Student: The target is a DUF3662 domain-containing protein from Actinomycetota.

Target sequence: MALKNVESRLERLFDRTFAKGLRSHVQPIEIAQRIARELDLAARIGPSSTMAPNDIRIFLSAEDTPRFQGFEQTTIDELAASVREHALQEGYDFVGPVAVQIFEDNSLTMGQVGIRVNFLSGQPQPKLVSIGGGQYNLTERPQVIGRTAESDIMVADPNVSRRHAEIWTTPDGVGLRDLGSTNGTLVNGRRIETVLVRPHDEISIGSQVFRIELA

Starting minibinder: SKEEKDRRLDYIKNMGYAIFYSAFDNGDRTKEQIEEIIEILKEILDNVELNPFQRFAFRLLYRWFKELLSRM

Computed backbone of the complex, before any changes:
């Protein structure tokens, strides 16, 4: 379809009755524009680069919050990616991973949006948590999960390889890679080679089940 | 001209988004109209230069209309 026909197609779709209702609910573009503005206003000169806030909190009315139901995590993930892309284009760096959260604020009326941005050093450290209660702090340095005591994360299970998998943090989540294990590394029941893992994902290594928790 | 092309692109970005958002709130749209909107959104996402936040907003609308269509 040629792009030049888009204008005429838009004009046929436009009706004066639509104009009267355009400002009822919050529009996603308004949220995004507000975030961009707040990032640019709060950016500050750091030691090696201009730094932008990495903690982004979005406040919506009770009437607007349901519009994101079923899409909340996807919206959060994509908006965080857009923030990182904007920062790359503007030459901003972050003090930690970008975190986007949506909150309901009963003091807001339909169509209103609040945006708060903060520099959050000492970000919550992701932890690998077993169903049996073991907890392991994760870092950017890859940690080996394996059966032996030489492993960074020891899993005493005969179905776990000596060097089974490795796990590390990134700005986008927790990386997990199988190291050629005999029984494989599963995420949500599916064998993986390398993936990003999120807090509600279920990781199976041998007979052990793990999740990522942000504490 | 370059100025005229820039004005057309600004029109598509600003007016197109408002039209799509209004159409999403209007429950009277036919299946065929929803399909046309989805096609136009895909064309915009594929062919129009969007900043990261504009791309986010149009992509979210695309998903919302795809979900709406799946229930029709």
């Amino acid at each position: 379809m040629a792009l030049k026909n888009v204008e005429s197609r838009l004009e046929r779709l436009f009706d004066r009755t639509f104009a009267k209702g355009l400002r009822s609910h919050v529009q996603p573009i308004e949220i995004a524009q507000r975030i961009a503005r707040e990032l640019d206003l709060a950016a500050r000169i750091g030691p090696s680069s201009t730094m932008a806030p990495n903690d982004i909190r979005i406040f919506l009315s009770a009437e607007d919050t349901p519009r994101f139901q079923g899409f909340e995590q996807t919206t959060i993930d994509e908006l965080a990616a857009s923030v990182r892309e904007h920062a790359l284009q503007e030459g901003y760096d972050f003090v930690g991973p970008v975190a986007v959260q949506i909150f309901e604020d009963n003091s807001l009326t339909m169509g209103q949006v609040g945006i708060r941005v903060n520099f959050l050093s000492g970000q919550p450290q992701p932890k690998l948590v077993s169903i049996g209660g073991g907890q392991y702090n994760l870092t950017e340095r890859p940690q080996v999960i394996g059966r032996t005591a030489e492993s960074d994360i020891m899993v005493a299970d005969p179905n776990v390889s000596r060097r089974h998998a490795e796990i590390w943090t990134t700005p986008d989540g927790v990386g997990l890679r199988d190291l050629g294990s005999t029984n494989g590394t599963l995420v949500n029941g599916r064998r993986i080679e390398t993936v990003l893992v999120r807090p509600h994902d279920e990781i199976s290594i041998g007979s052990q089940v793990f999740r990522i928790e942000l504490a | 001209s370059k100025e005229e092309k820039d004005r057309r692109l600004d029109y598509i970005k600003n007016m197109g988004y408002a039209i799509f958002y209004s159409a999403f709130d209007n429950g009277d749209r036919t299946k065929e109209q929803i399909e046309e909107i989805i096609e136009i959104l895909k064309e915009i996402l594929d062919n129009v230069e969007l900043n990261p936040f504009q791309r986010f907003a149009f992509r979210l609308l695309y998903r919302w209309f795809k979900e709406l269509l799946s229930r029709m």

None of these binders has been made or tested, so all structures and binding effects are predictions. What does I19E+R63W+W64M do to the binder?

Tutor: Affinity is expected to stay about the same, so the starting sequence remains the parent, the best design so far. In helix 1, E19 keeps target F14 but loses L10 and L13. In helix 3, W63 gives up a salt bridge to target E78, and M64 keeps only target F71. Binder R59 now rests against E78 of the target, perhaps compensating in part.

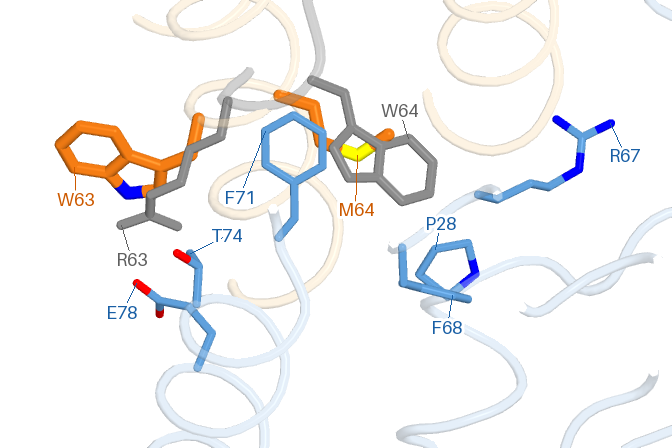
R63W and W64M near target P28, F68, F71, T74 and E78, with old side chains gray, new ones orange and target residues blue. Each close-up shows one of several predicted models, with close polar atoms joined by dashes; the discussion ignores those that don't recur across predictions.

Student: What about E67P?

Tutor: Little change in affinity is predicted. This helix 3 position loses its contact with target F71. Proline usually strains a helix, but may be tolerated this near the chain's end.

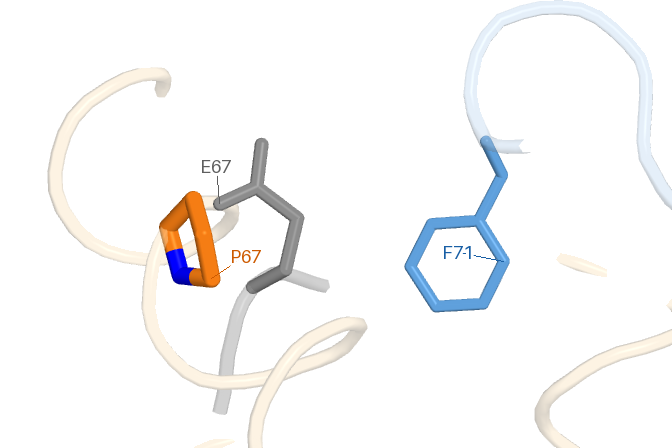
E67P beside target F71.

Student: How does M15F+F56R+R59D fare?

Tutor: It is expected to reduce affinity greatly, and the binder can no longer be placed reliably. In the parent, M15 touches target F14, while F56 lies among target P28, A32, T75, E78 and L79. Arginine would bring charge into that partly nonpolar patch, and D59 could repel target E78, but no single mutation can be blamed.

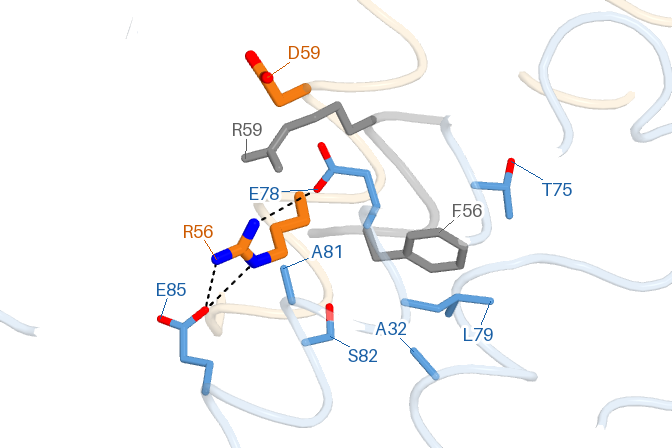
F56R and R59D with target A32, T75, E78, L79 and S82.

Student: And Y17V+I19N+E39I?

Tutor: Predicted affinity is about level with the parent's. V17 still meets target I29, while N19, like glutamate earlier, holds only target F14. In helix 2, I39 forfeits a salt bridge to target R9, possibly a spare one, since binder E36 and E43 also pair with it.

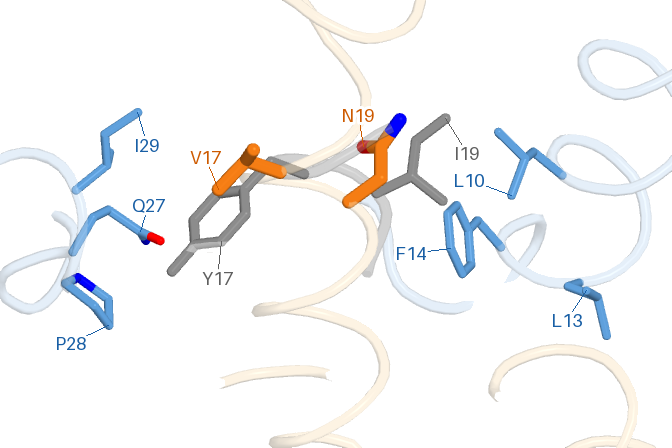
I19N and Y17V with target L10, L13, F14 and I29.

Student: What comes of R29N+A57G+E67D?

Tutor: No real shift in affinity is expected. Loop residue N29 lets go of target F18, G57 loses most of alanine's contact with target P28 and I29, and D67 still reaches target F71. New contacts from binder R8 and Y11 may offset the losses.

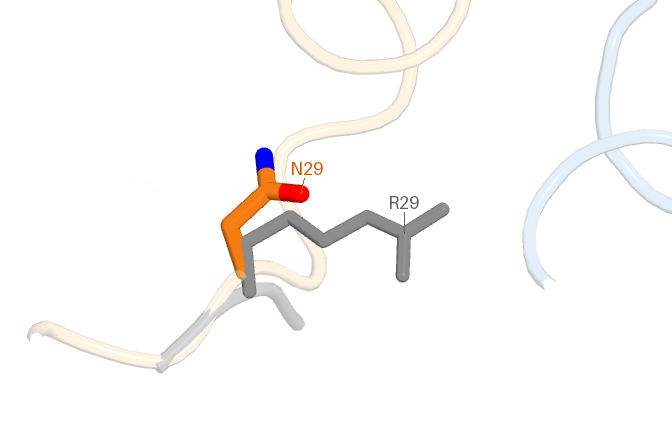
R29N, with the old binder overlaid on the new pose and no target residue near enough to draw.

Student: What happens with I40Q+F56I+R63L?

Tutor: This design is expected to reduce affinity. Its placement is too uncertain to read new contacts. In the parent, I40 lies against target R9 and L10, F56 covers the patch around target P28, and R63 pairs with target E78. Added polarity at 40, the lost ring at 56 or the lost charge at 63 could each contribute.

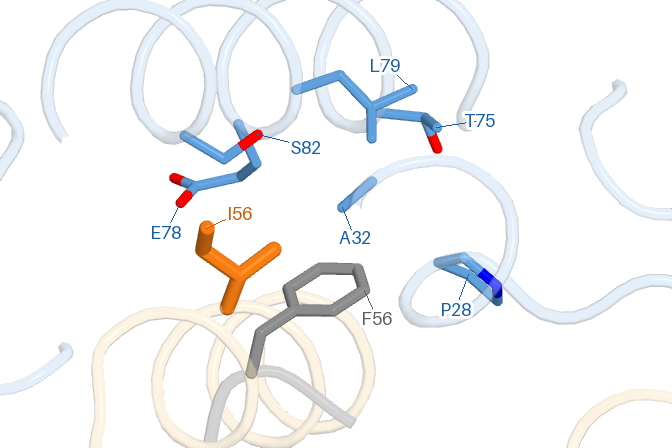
F56I among target P28, A32, T75, E78 and L79.

Student: Does Y17F change anything?

Tutor: Affinity is predicted to hold steady. Either ring sits against target I29, which suggests that the hydroxyl adds little here.

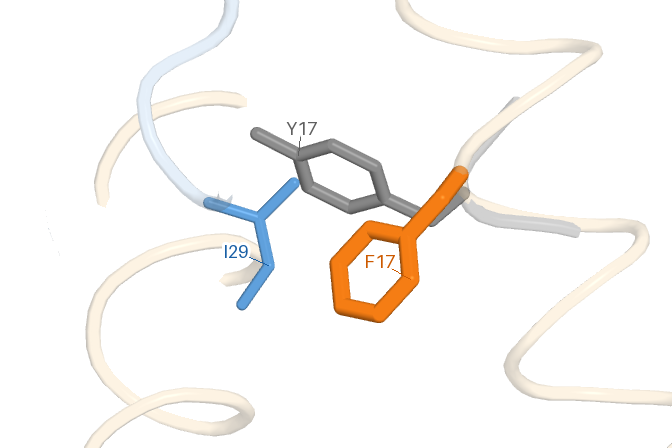
Y17F beside target I29, with the old binder overlaid on the new pose.

Student: And D25W?

Tutor: That mutation is expected to enhance affinity greatly, and the design becomes the parent. Aspartate, late in helix 1, forms a salt bridge with target R67. Tryptophan instead spreads across target H25, V26, D64, R67 and F68. It hydrogen-bonds to the backbone of V26, while its own backbone bonds to R67. A broad ring with a hydrogen-bond donor seems to suit this mixed surface better than a small charged group.

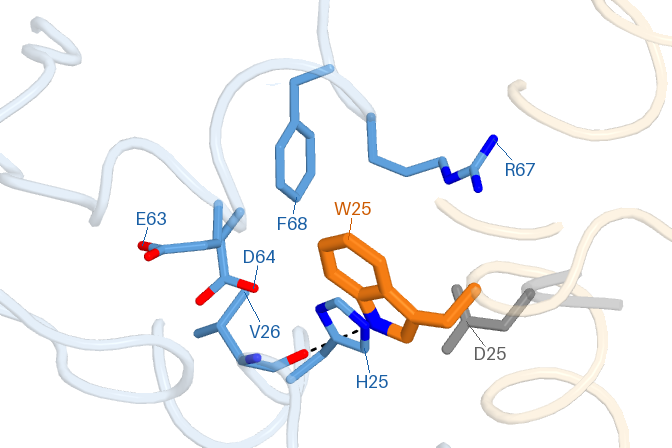
D25W among target H25, V26, D64, R67 and F68, with the old binder overlaid on the new pose.

Student: What does K13R+F24K+W64L do?

Tutor: Together they are expected to enhance affinity, and all three join W25 in the parent. The binder shifts on the target. In helix 1, R13 reaches target I29, where lysine had no lasting contact. F24 lay against target R67 and F68, whereas K24 hydrogen-bonds to the backbone of target P66, R67 and Q69 and touches F71. Lysine's amine is a natural partner for backbone carbonyls, which may help. L64 keeps target F71 and trades R67 for T74. The credit belongs to the set.

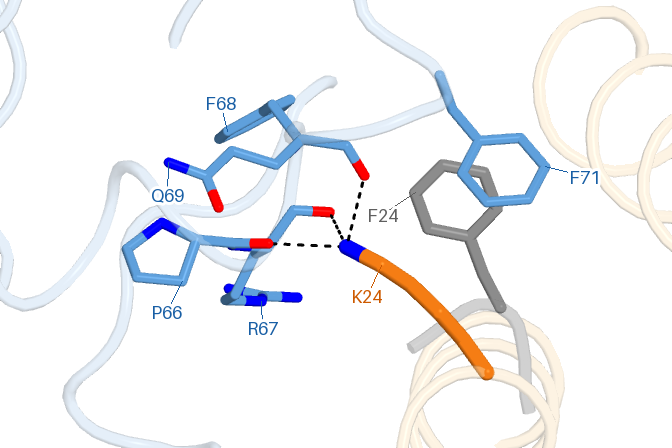
F24K with target P66, R67, F68, Q69 and F71, with the old binder overlaid on the new pose.

Student: How about R13K+D46E+L60V?

Tutor: Reduced affinity is expected, so the parent stays. In helix 3, L60 spans target P28, T74, T75 and E78, but the shorter valine misses both threonines. K13 keeps target I29 and bonds to Q27, while E46 in helix 2 gains target T148 and A149. Thinner packing at 60 is a plausible cause, though it is not isolated.

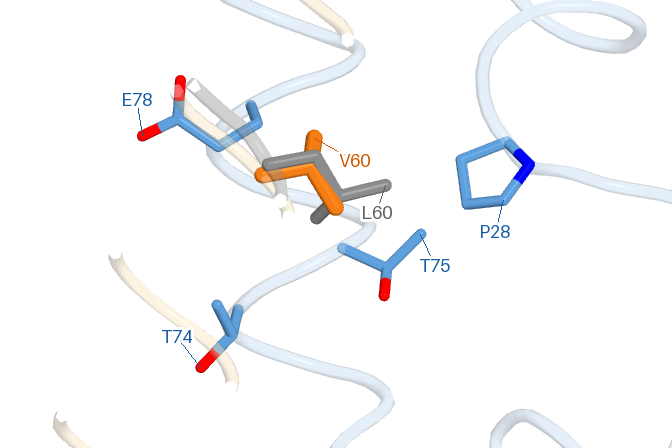
L60V with target P28, T74, T75 and E78.

Student: What is the effect of Y21M?

Tutor: It is expected to leave affinity essentially unchanged. Methionine meets target F18, L22 and R67 just as tyrosine does, so a flexible nonpolar chain can apparently stand in for this helix 1 ring.

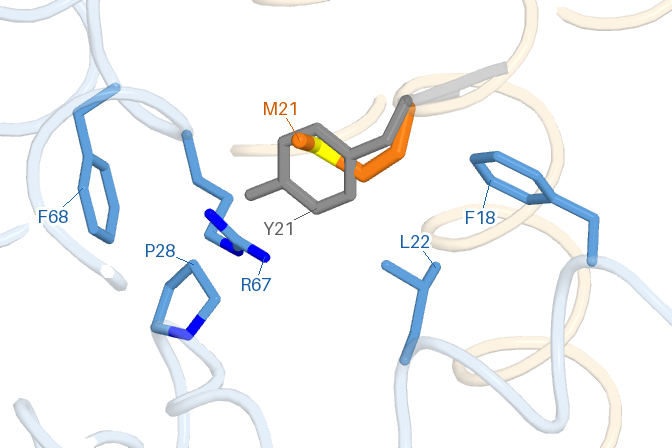
Y21M with target F18, L22 and R67.

Student: And R29Q+R59M+L60M?

Tutor: The combination is expected to reduce affinity. Q29 preserves the loop's hydrogen bond to the backbone of target L13. However, uncharged M59 loses the salt bridge to target E78 and only grazes it, and M60 loses target T74. Either helix 3 mutation could account for the drop.

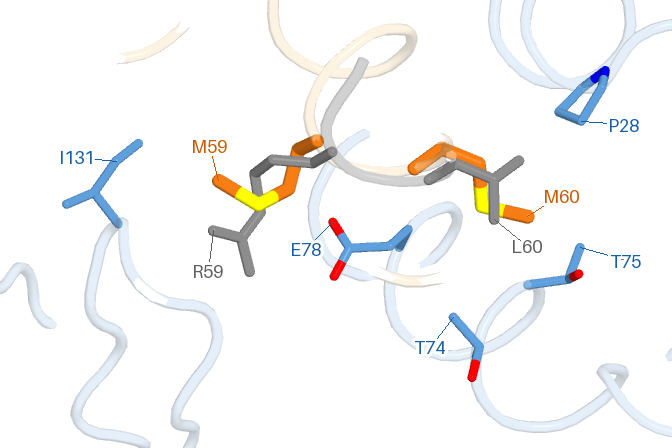
L60M and R59M near target P28, T74, T75 and E78.

Student: Where does V48L+R63M+L64S land?

Tutor: It too is expected to reduce affinity. Loop residue L48 still touches target L3. M63 gives up salt bridges to target D77 and E78, and the small, polar S64 scarcely reaches target F71 and T74. An earlier design tolerates replacing R63, so its charge may matter more in the shifted pose, or the cost may lie mainly with serine.

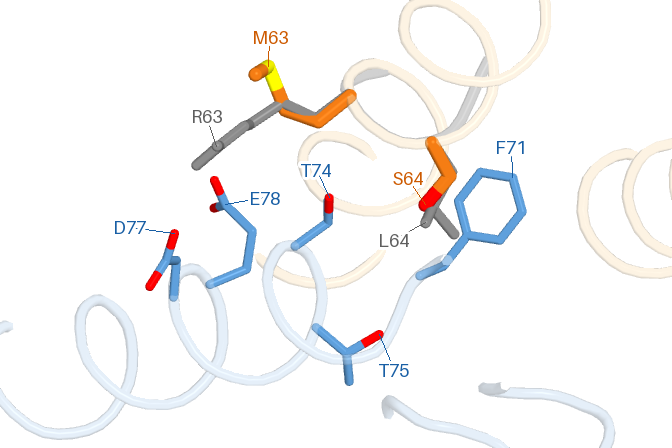
R63M and L64S with target F71, T74, D77 and E78.

Student: What about N14Q?

Tutor: Predicted affinity is much the same. The longer amide in helix 1 loses asparagine's hydrogen bond to target Q27, so that bond appears dispensable.

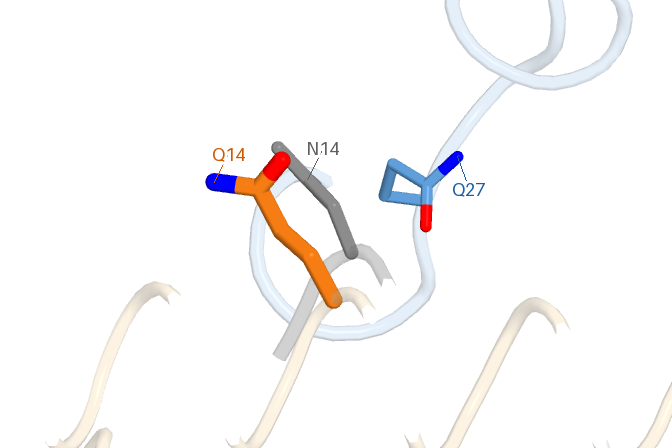
N14Q beside target Q27.

Student: And R29K?

Tutor: The expected effect on affinity is neutral. Lysine keeps the loop's positive charge and its hydrogen bond to the backbone of target L13. It also leans against that residue, without evident benefit.

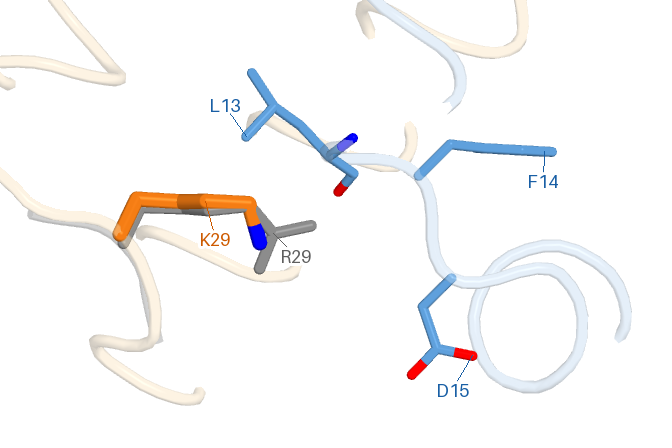
R29K near target L13, F14 and D15.

Student: Which design is best overall?

Tutor: The one carrying K13R+F24K+D25W+W64L, which is expected to enhance affinity greatly over the start and has a confidently modelled interface.

Its sequence: SKEEKDRRLDYIRNMGYAIFYSAKWNGDRTKEQIEEIIEILKEILDNVELNPFQRFAFRLLYRLFKELLSRM

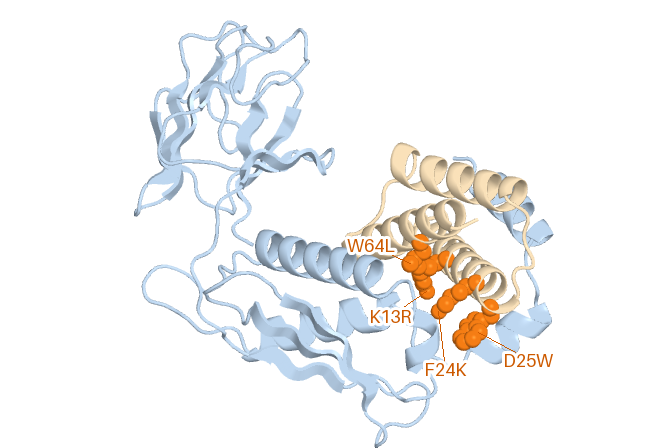
The whole final complex, with the target pale blue, the binder pale orange and the side chains that differ from the start as orange spheres.

Student: So what does this target want from a binder?

Tutor: The predictions most clearly favor tryptophan at binder position 25, the only gain traced to a single mutation, although after the pose shifts it touches just target P66. They also favor R13, K24 and L64 as a group, with lysine offering hydrogen bonds to the target backbone around R67.

Nonpolar side chains carry much of the modelled interface. Binder I12, M15, I19, I37 and I40 cover the target stretch containing V6, L10, L13 and F14. In helix 3, aromatic F53 and F56 lie over target I29 and A32, and the leucines at 60 and 64 meet the surface around target T74. Beside them, binder R59 and R63 supply positive charge to the acidic patch of target D77 and E78.

The predictions argue against replacing F56 or L60, putting serine at 64, or removing those arginines in the final pose, though each warning comes from designs with several mutations. Binder positions 14, 17, 21, 29 and 67 each accept a single mutation with little predicted effect, so they look like the places with room to vary.